The target is a small DUF3303 domain-containing protein from the Methanosarcinaceae. The site spans several of its β-strands, a neighbouring helix and the loop that follows that helix, and the binder is an antibody Fv.

Target sequence: MLYMEIITWDPKDDMETAKRYAEWKPPEGYNVLGVWNDIASCRVFILSEVDNAEAYAAATLPWRDITRCETVLVMENDKFMEIAAKFGEM

Starting Fv: VH: EVQLVQSGAEVKKPGESLKISCKGSGYTFTNYWVGWVRQMPGKGLEWMGDIYPNYNLITYSEKFKVQVTISADKSISTAYLQWSSLKASDTAMYYCARLLREKGGAFYKILEYWGQGTLVTVSS VL: DIVMTQTPLSLSVTPGQPASISCRSSQSPPYGFNGPEFHWYLQKPGQSPQLLIYKVSNRASGVPDRFSGSGSGTDFTLKISRVEAEDVGVYYCSQSSVSSATFGQGTKVEIK

Computed backbone of the complex, before any changes:
Amino acid sequence: MLYMEIITWDPKDDMETAKRYAEWKPPEGYNVLGVWNDIASCRVFILSEVDNAEAYAAATLPWRDITRCETVLVMENDKFMEIAAKFGEM
Amino acid sequence: EVQLVQSGAEVKKPGESLKISCKGSGYTFTNYWVGWVRQMPGKGLEWMGDIYPNYNLITYSEKFKVQVTISADKSISTAYLQWSSLKASDTAMYYCARLLREKGGAFYKILEYWGQGTLVTVSS
Amino acid sequence: DIVMTQTPLSLSVTPGQPASISCRSSQSPPYGFNGPEFHWYLQKPGQSPQLLIYKVSNRASGVPDRFSGSGSGTDFTLKISRVEAEDVGVYYCSQSSVSSATFGQGTKVEIK
Repeated sequence: MLYMEIITWDPKDDMETAKRYAEWKPPEGYNVLGVWNDIASCRVFILSEVDNAEAYAAATLPWRDITRCETVLVMENDKFMEIAAKFGEM
Repeated sequence: EVQLVQSGAEVKKPGESLKISCKGSGYTFTNYWVGWVRQMPGKGLEWMGDIYPNYNLITYSEKFKVQVTISADKSISTAYLQWSSLKASDTAMYYCARLLREKGGAFYKILEYWGQGTLVTVSS
Repeated sequence: DIVMTQTPLSLSVTPGQPASISCRSSQSPPYGFNGPEFHWYLQKPGQSPQLLIYKVSNRASGVPDRFSGSGSGTDFTLKISRVEAEDVGVYYCSQSSVSSATFGQGTKVEIK
């Protein structure tokens, strides 16, 4: 399934987060399809395809000391509109 | 065996439309980006863009994003490159390629397996 | 815009001798896994390009071990320890990220 990770950190940790991120590599089973940086705030949006809970944990647990991660299940807009149309009044 | 088979050579006039194809086999088509590369006569390689068919995610080179449309049909494992109005300067060899997928990590634009190429000639 | 500059542009090699091709990126890679990585391709006469080396030093499947890649920062090198007749063609370096790719202008390798 397709997920969006919204990863936020404190402004005071911005330089440390950037340094650690420069050396970070996605673990096996955590497949990055796209990355967008919030220009104005200390956060990043990662579009991912995740194989299992272990891969998700391997990607996120090392960051729990300095970041907050919100993971949202997402879908391509045209596919969502197709599915939504089947639920009646759309 | 991974194979990418492209549609045949095309001879067109300026202003005509064209859609060329790239059929992937020997792998799960929807799990890999398929990219397009232009090679003008006697010139080097230019990345044009690519598509991840499973979610219809498309990335364009800034140079090409208003000149071409990239698409795919998952049901027949085929990617497409399309012009609405060809120009003489579109005369080139066009390659499709499957991007390398590591077991984890980002999809860098690393063109692992290539199609045979489609020669497009646009002349009056 | 990133520019990849190859040297030399043309190379004539006696069979069995080593060859070396250099490539320089106009910019240092940005930080993170999204930063560009560096690759080499070969286009033999009349053929499609083929991947030789990816991410600086990894040989692609089926590529002989006489091909090796190295480098860091903005400077990268492809070496052929002993050139064979089937190694003729145009060699391209490439720098790519998750969002884009750029190729060098090519180095034509011939047997003399």

All structures here are predicted, and the outcomes are computed from their interfaces rather than measured. Binder residues carry H: or L: for the heavy or light chain, target residues have no prefix, and numbering runs sequentially along each chain.

In the starting design, our first template, CDR-H2 covers Leu2, Leu33 and Leu47 and hydrogen bonds to Glu49. CDR-H3 pairs its backbone with Tyr30 and Val32, while CDR-L1 lies against the helix.

We begin with L:Gly32 to Phe, in CDR-L1, where the glycine only grazes Tyr21 and Ala22. Computed binding is essentially unchanged. The ring rests on Ala18, but L:Asn34 loses its hydrogen bond to Tyr21, so gain and loss may cancel.

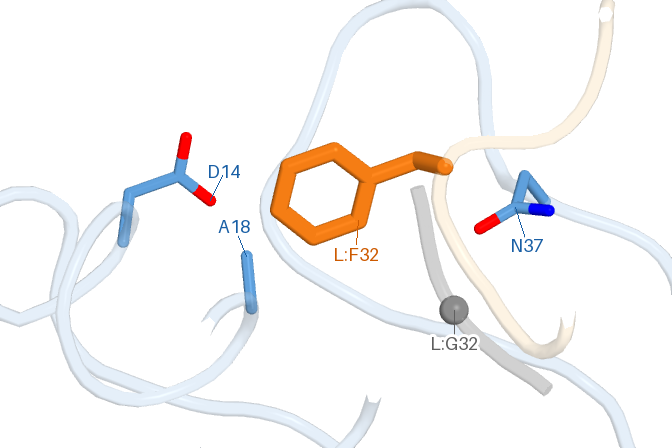
L:Gly32 to Phe near Asp14, Ala18 and Asn37, with the old binder laid onto the new pose, the old residue gray, the new one orange and target residues blue. The close-ups each come from a single predicted structure, whose polar contacts are dashed; the description keeps to bonds found in a majority of the models.

L:Tyr31 to Phe takes the hydroxyl off a ring that sits against Ala18 and Ala22. The variant draws level with the template in the prediction. The phenylalanine keeps no stable hold on the target, which suggests the tyrosine's packing contributes little.

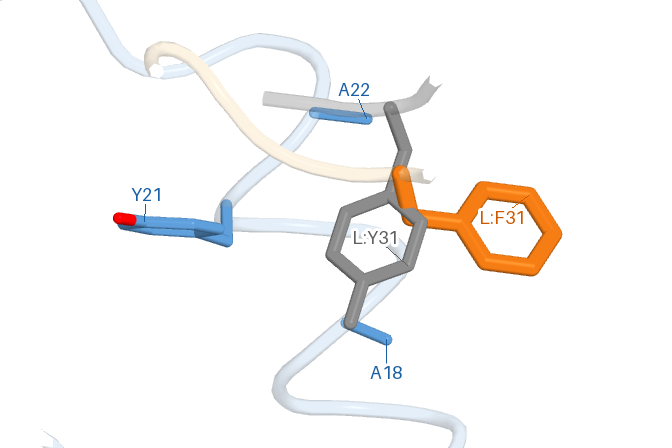
L:Tyr31 to Phe, with Ala18, Tyr21 and Ala22.

In CDR-H2, H:Asn54 to Tyr enlarges a residue that just reaches Glu49. This variant underperforms in silico. The model cannot place it reliably, so there are no new contacts to read, though a bulky ring might crowd the polar groups around Glu49.

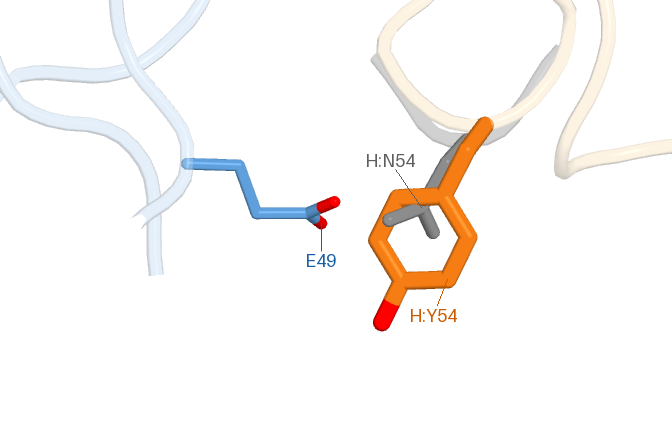
H:Asn54 to Tyr, with Glu49.

H:Lys103 to Leu changes a CDR-H3 residue that lies against Glu28. Computed binding goes down, and the variant's pose is uncertain. A flexible, positive side chain plausibly suits that acidic neighbour better than a branched hydrocarbon does.

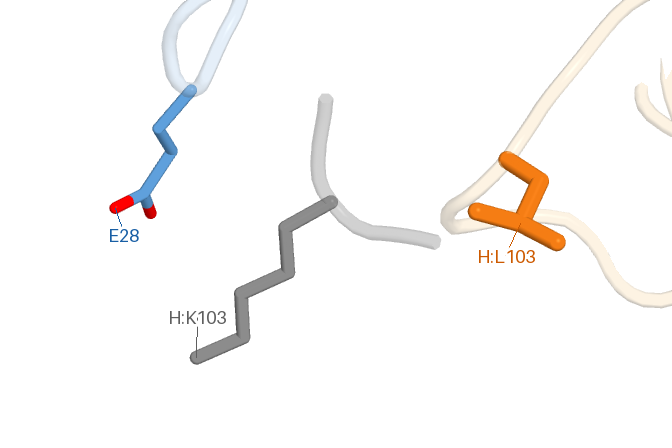
H:Lys103 to Leu beside Glu28, with the variant laid onto the template's pose.

L:Tyr31 to Leu trades the ring on Ala18 and Ala22 for a shorter aliphatic group. The prediction hardly moves. Leucine only brushes Ala22, so an aromatic residue seems unnecessary here.

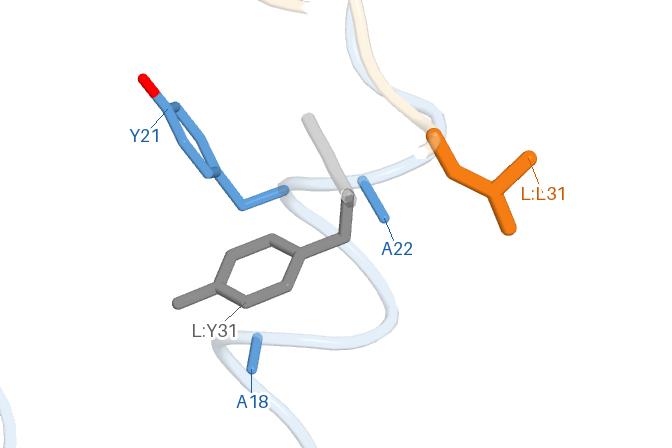
L:Tyr31 to Leu, with Ala18, Tyr21 and Ala22.

L:Tyr31 to Ile puts a β-branched side chain in place of the same ring over the two alanines. By the model, it is about as likely to bind as the template. Isoleucine also just skims Ala22, and the position appears indifferent among these hydrophobic residues.

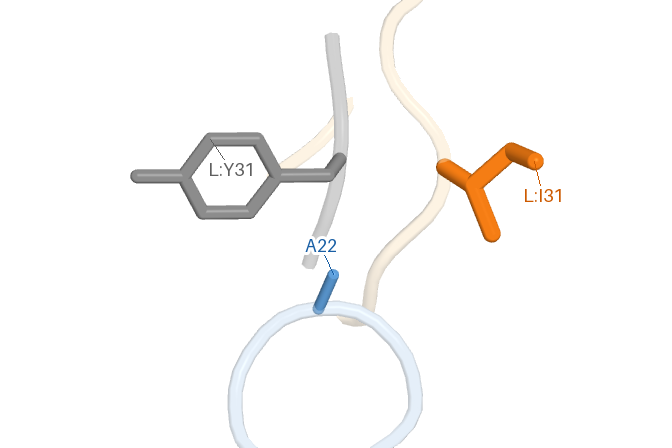
L:Tyr31 to Ile beside Ala22, with the old binder laid onto the new pose.

L:Gly32 to Leu returns to the glycine at the fringe of Tyr21 and Ala22. Computed binding holds steady. Leucine makes only glancing contact with Tyr21, and the L:Asn34 hydrogen bond to that residue disappears again, apparently at little cost.

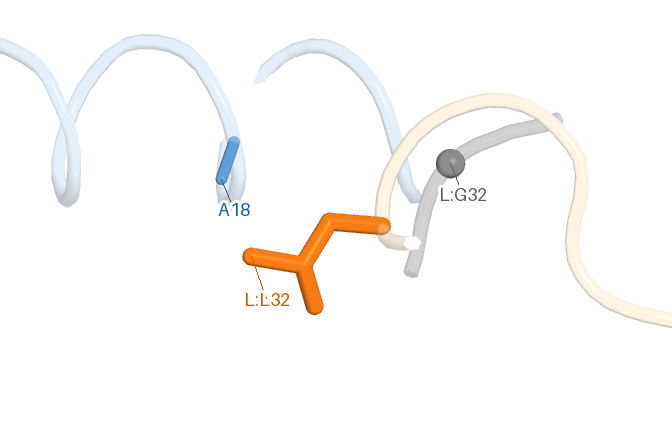
L:Gly32 to Leu near Ala18, with the old binder laid onto the new pose.

H:Arg101 to Ala truncates the CDR-H3 side chain that forms a salt bridge with Glu49. The variant comes out behind in the prediction, leaving the starting design as the template. No dependable pose emerges, but alanine cannot pair with a carboxylate, and losing that pairing is the likely cost.

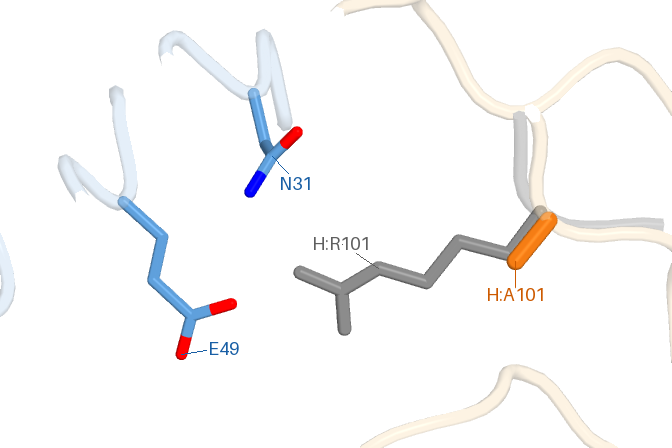
H:Arg101 to Ala, with Asn31 and Glu49.

Further along CDR-H3, H:Phe107 to Asp exchanges a ring packed on Leu33 for a small acid. Computed binding goes up, and this variant becomes the template. The aspartate still contacts Leu33, and adds a hydrogen bond to Asn31 and a backbone pairing with Val32. Nearby, H:Trp33 settles on Leu33 as H:Tyr55 and H:Leu57 leave it; H:Tyr55 gains a hydrogen bond to the Met1 backbone, and H:Leu57 meets Leu2. The smaller, polar residue probably lets the loop sit better along the target's strand.

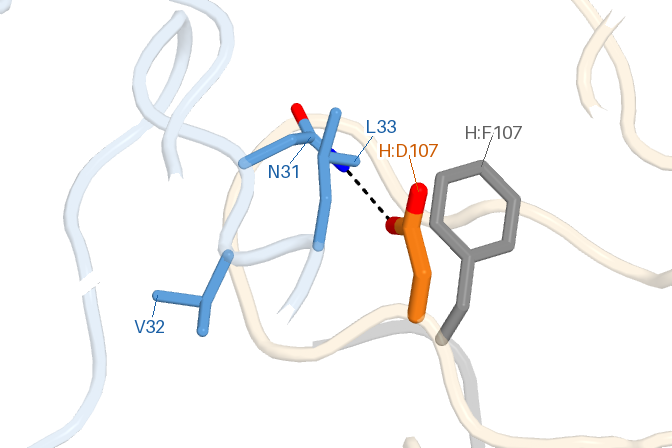
H:Phe107 to Asp, with Asn31, Val32 and Leu33.

L:Gly35 to Pro alters a CDR-L1 position with no lasting target contact. It outperforms the template in silico and is carried forward. Proline rests on Ala22, H:Gly104 gains a backbone hydrogen bond to Lys25, and L:Tyr31 lies against Met15 and Ala18, although L:Phe33 gives up Trp24, Pro26 and Val32. The benefit may come from the added packing on the helix, a change in loop shape, or both.

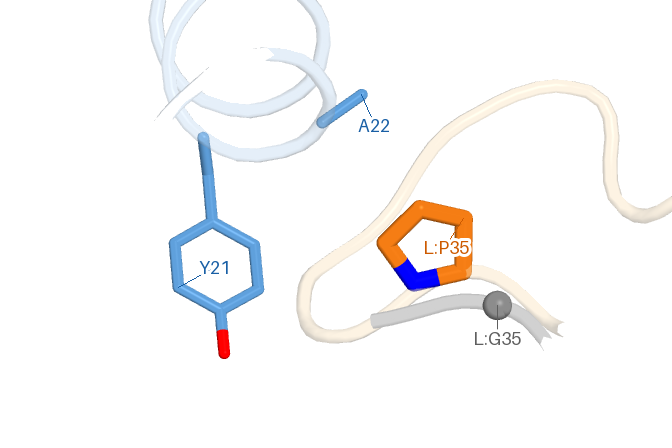
L:Gly35 to Pro, with Tyr21 and Ala22.

H:Gly105 to Met adds a long side chain where CDR-H3 makes main-chain hydrogen bonds with Tyr30 and Val32. Computed binding drops sharply, and the replacement is discarded. Without a trustworthy pose the cause is an inference, but such close backbone pairing may need glycine's small size or its conformational freedom.

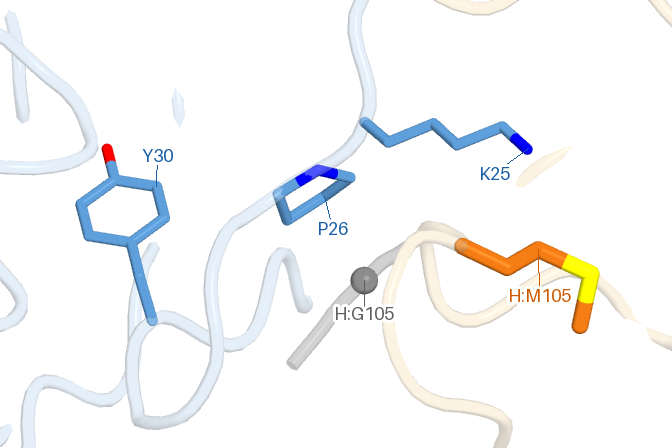
H:Gly105 to Met, with Lys25, Pro26 and Tyr30.

Next door, H:Ala106 to Ile extends a methyl group that scarcely reaches Pro26 and Val32. This variant comes out far ahead in the prediction and takes over as the template. Isoleucine packs against both residues, and L:Val98 in CDR-L3 now meets Leu33, while L:Tyr31 lets go of Met15 and Ala18. The larger side chain seems to fill hydrophobic space that alanine leaves open.

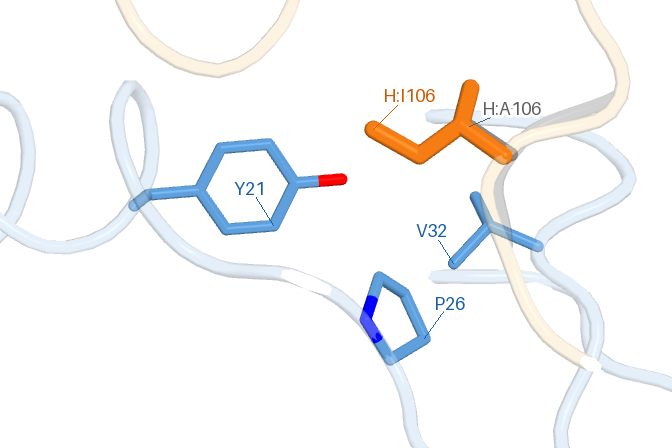
H:Ala106 to Ile, with Tyr21, Pro26 and Val32.

H:Glu102 to Val changes a residue with a salt bridge to Lys25 and a backbone hydrogen bond to Asn31. By the model, the variant is less likely to bind. The backbone bond survives but the salt bridge goes, a loss that seems to outweigh any relief from L:Lys55 no longer sitting near the like charge of Lys25.

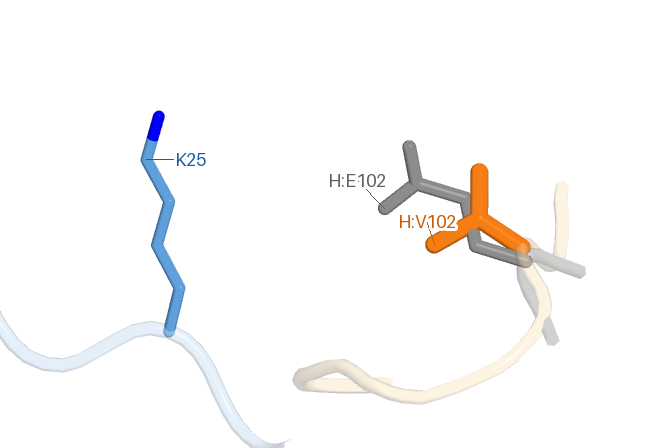
H:Glu102 to Val, with Lys25.

L:Pro35 to Ile replaces the proline, which by now touches both Tyr21 and Ala22. Computed binding stays about the same, so the template keeps proline. Isoleucine holds on to Ala22, and the L:Phe33 backbone gains hydrogen bonds to Tyr21 and Asn37. This suggests that a nonpolar side chain against the helix matters more than proline's particular rigidity.

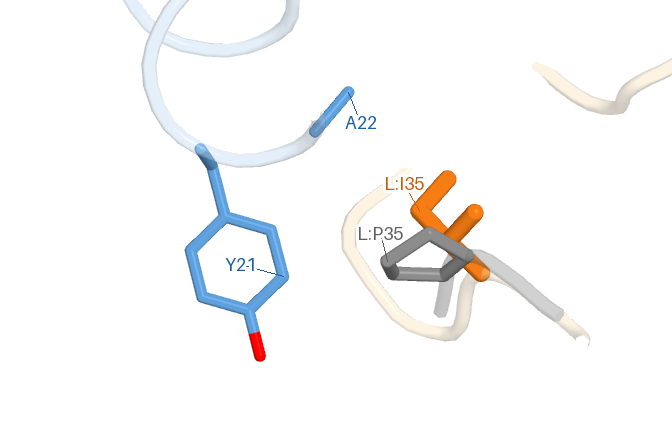
L:Pro35 to Ile, with Tyr21 and Ala22.

H:Gly105 to Met comes up again, now beside H:Ile106, at the glycine paired with the Tyr30 and Val32 backbone. It underperforms by a wide margin in silico. The model again finds no convincing placement, so the apparent need for glycine persists with either neighbour.

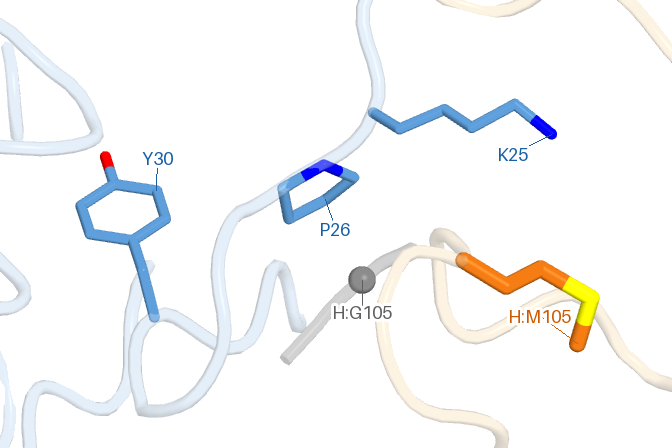
H:Gly105 to Met in the H:Ile106 template, with Lys25, Pro26 and Tyr30.

The best design of the series combines H:Phe107 to Asp, L:Gly35 to Pro and H:Ala106 to Ile. It comes out far ahead of the start in the prediction, with a confidently modelled interface.

Final Fv: VH: EVQLVQSGAEVKKPGESLKISCKGSGYTFTNYWVGWVRQMPGKGLEWMGDIYPNYNLITYSEKFKVQVTISADKSISTAYLQWSSLKASDTAMYYCARLLREKGGIDYKILEYWGQGTLVTVSS VL: DIVMTQTPLSLSVTPGQPASISCRSSQSPPYGFNPPEFHWYLQKPGQSPQLLIYKVSNRASGVPDRFSGSGSGTDFTLKISRVEAEDVGVYYCSQSSVSSATFGQGTKVEIK

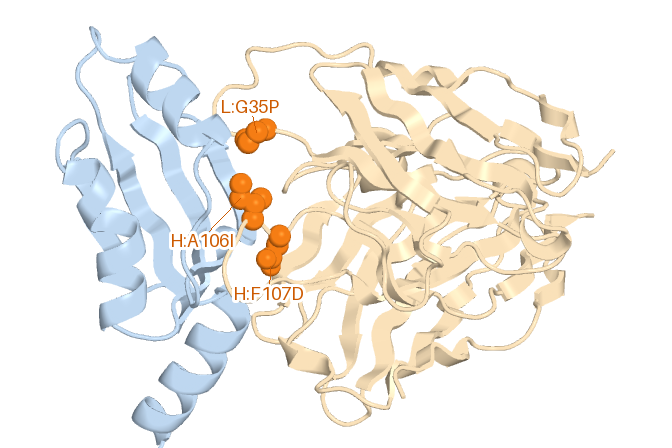
The whole final complex, with the target pale blue, the binder pale orange and the side chains that differ from the start as orange spheres.

Against this target, the predictions favor a CDR-H3 that lies closely along the strand from Tyr30 to Leu33. That means glycine at H:105 for backbone pairing, a substantial hydrophobic residue such as isoleucine at H:106 for Pro26 and Val32, and aspartate rather than phenylalanine at H:107, beside Asn31. Around this core they favor complementary charges: H:Arg101 for Glu49, H:Glu102 for Lys25 and H:Lys103 near Glu28.

In the final model, H:Tyr52, H:Asn54 and H:Tyr55 hydrogen bond to Glu49, H:Trp33, H:Leu57 and L:Val98 surround Leu33, and L:Phe33 packs against the helix, though of these only H:Asn54 is varied. Proline or isoleucine at L:35 suits the helix face at Ala22, whereas the hydrophobic replacements at L:31 and L:32 make little difference. The predictions argue against a bulky side chain at H:105, a large ring at H:54, and trading the charges at H:101 to H:103 for nonpolar residues.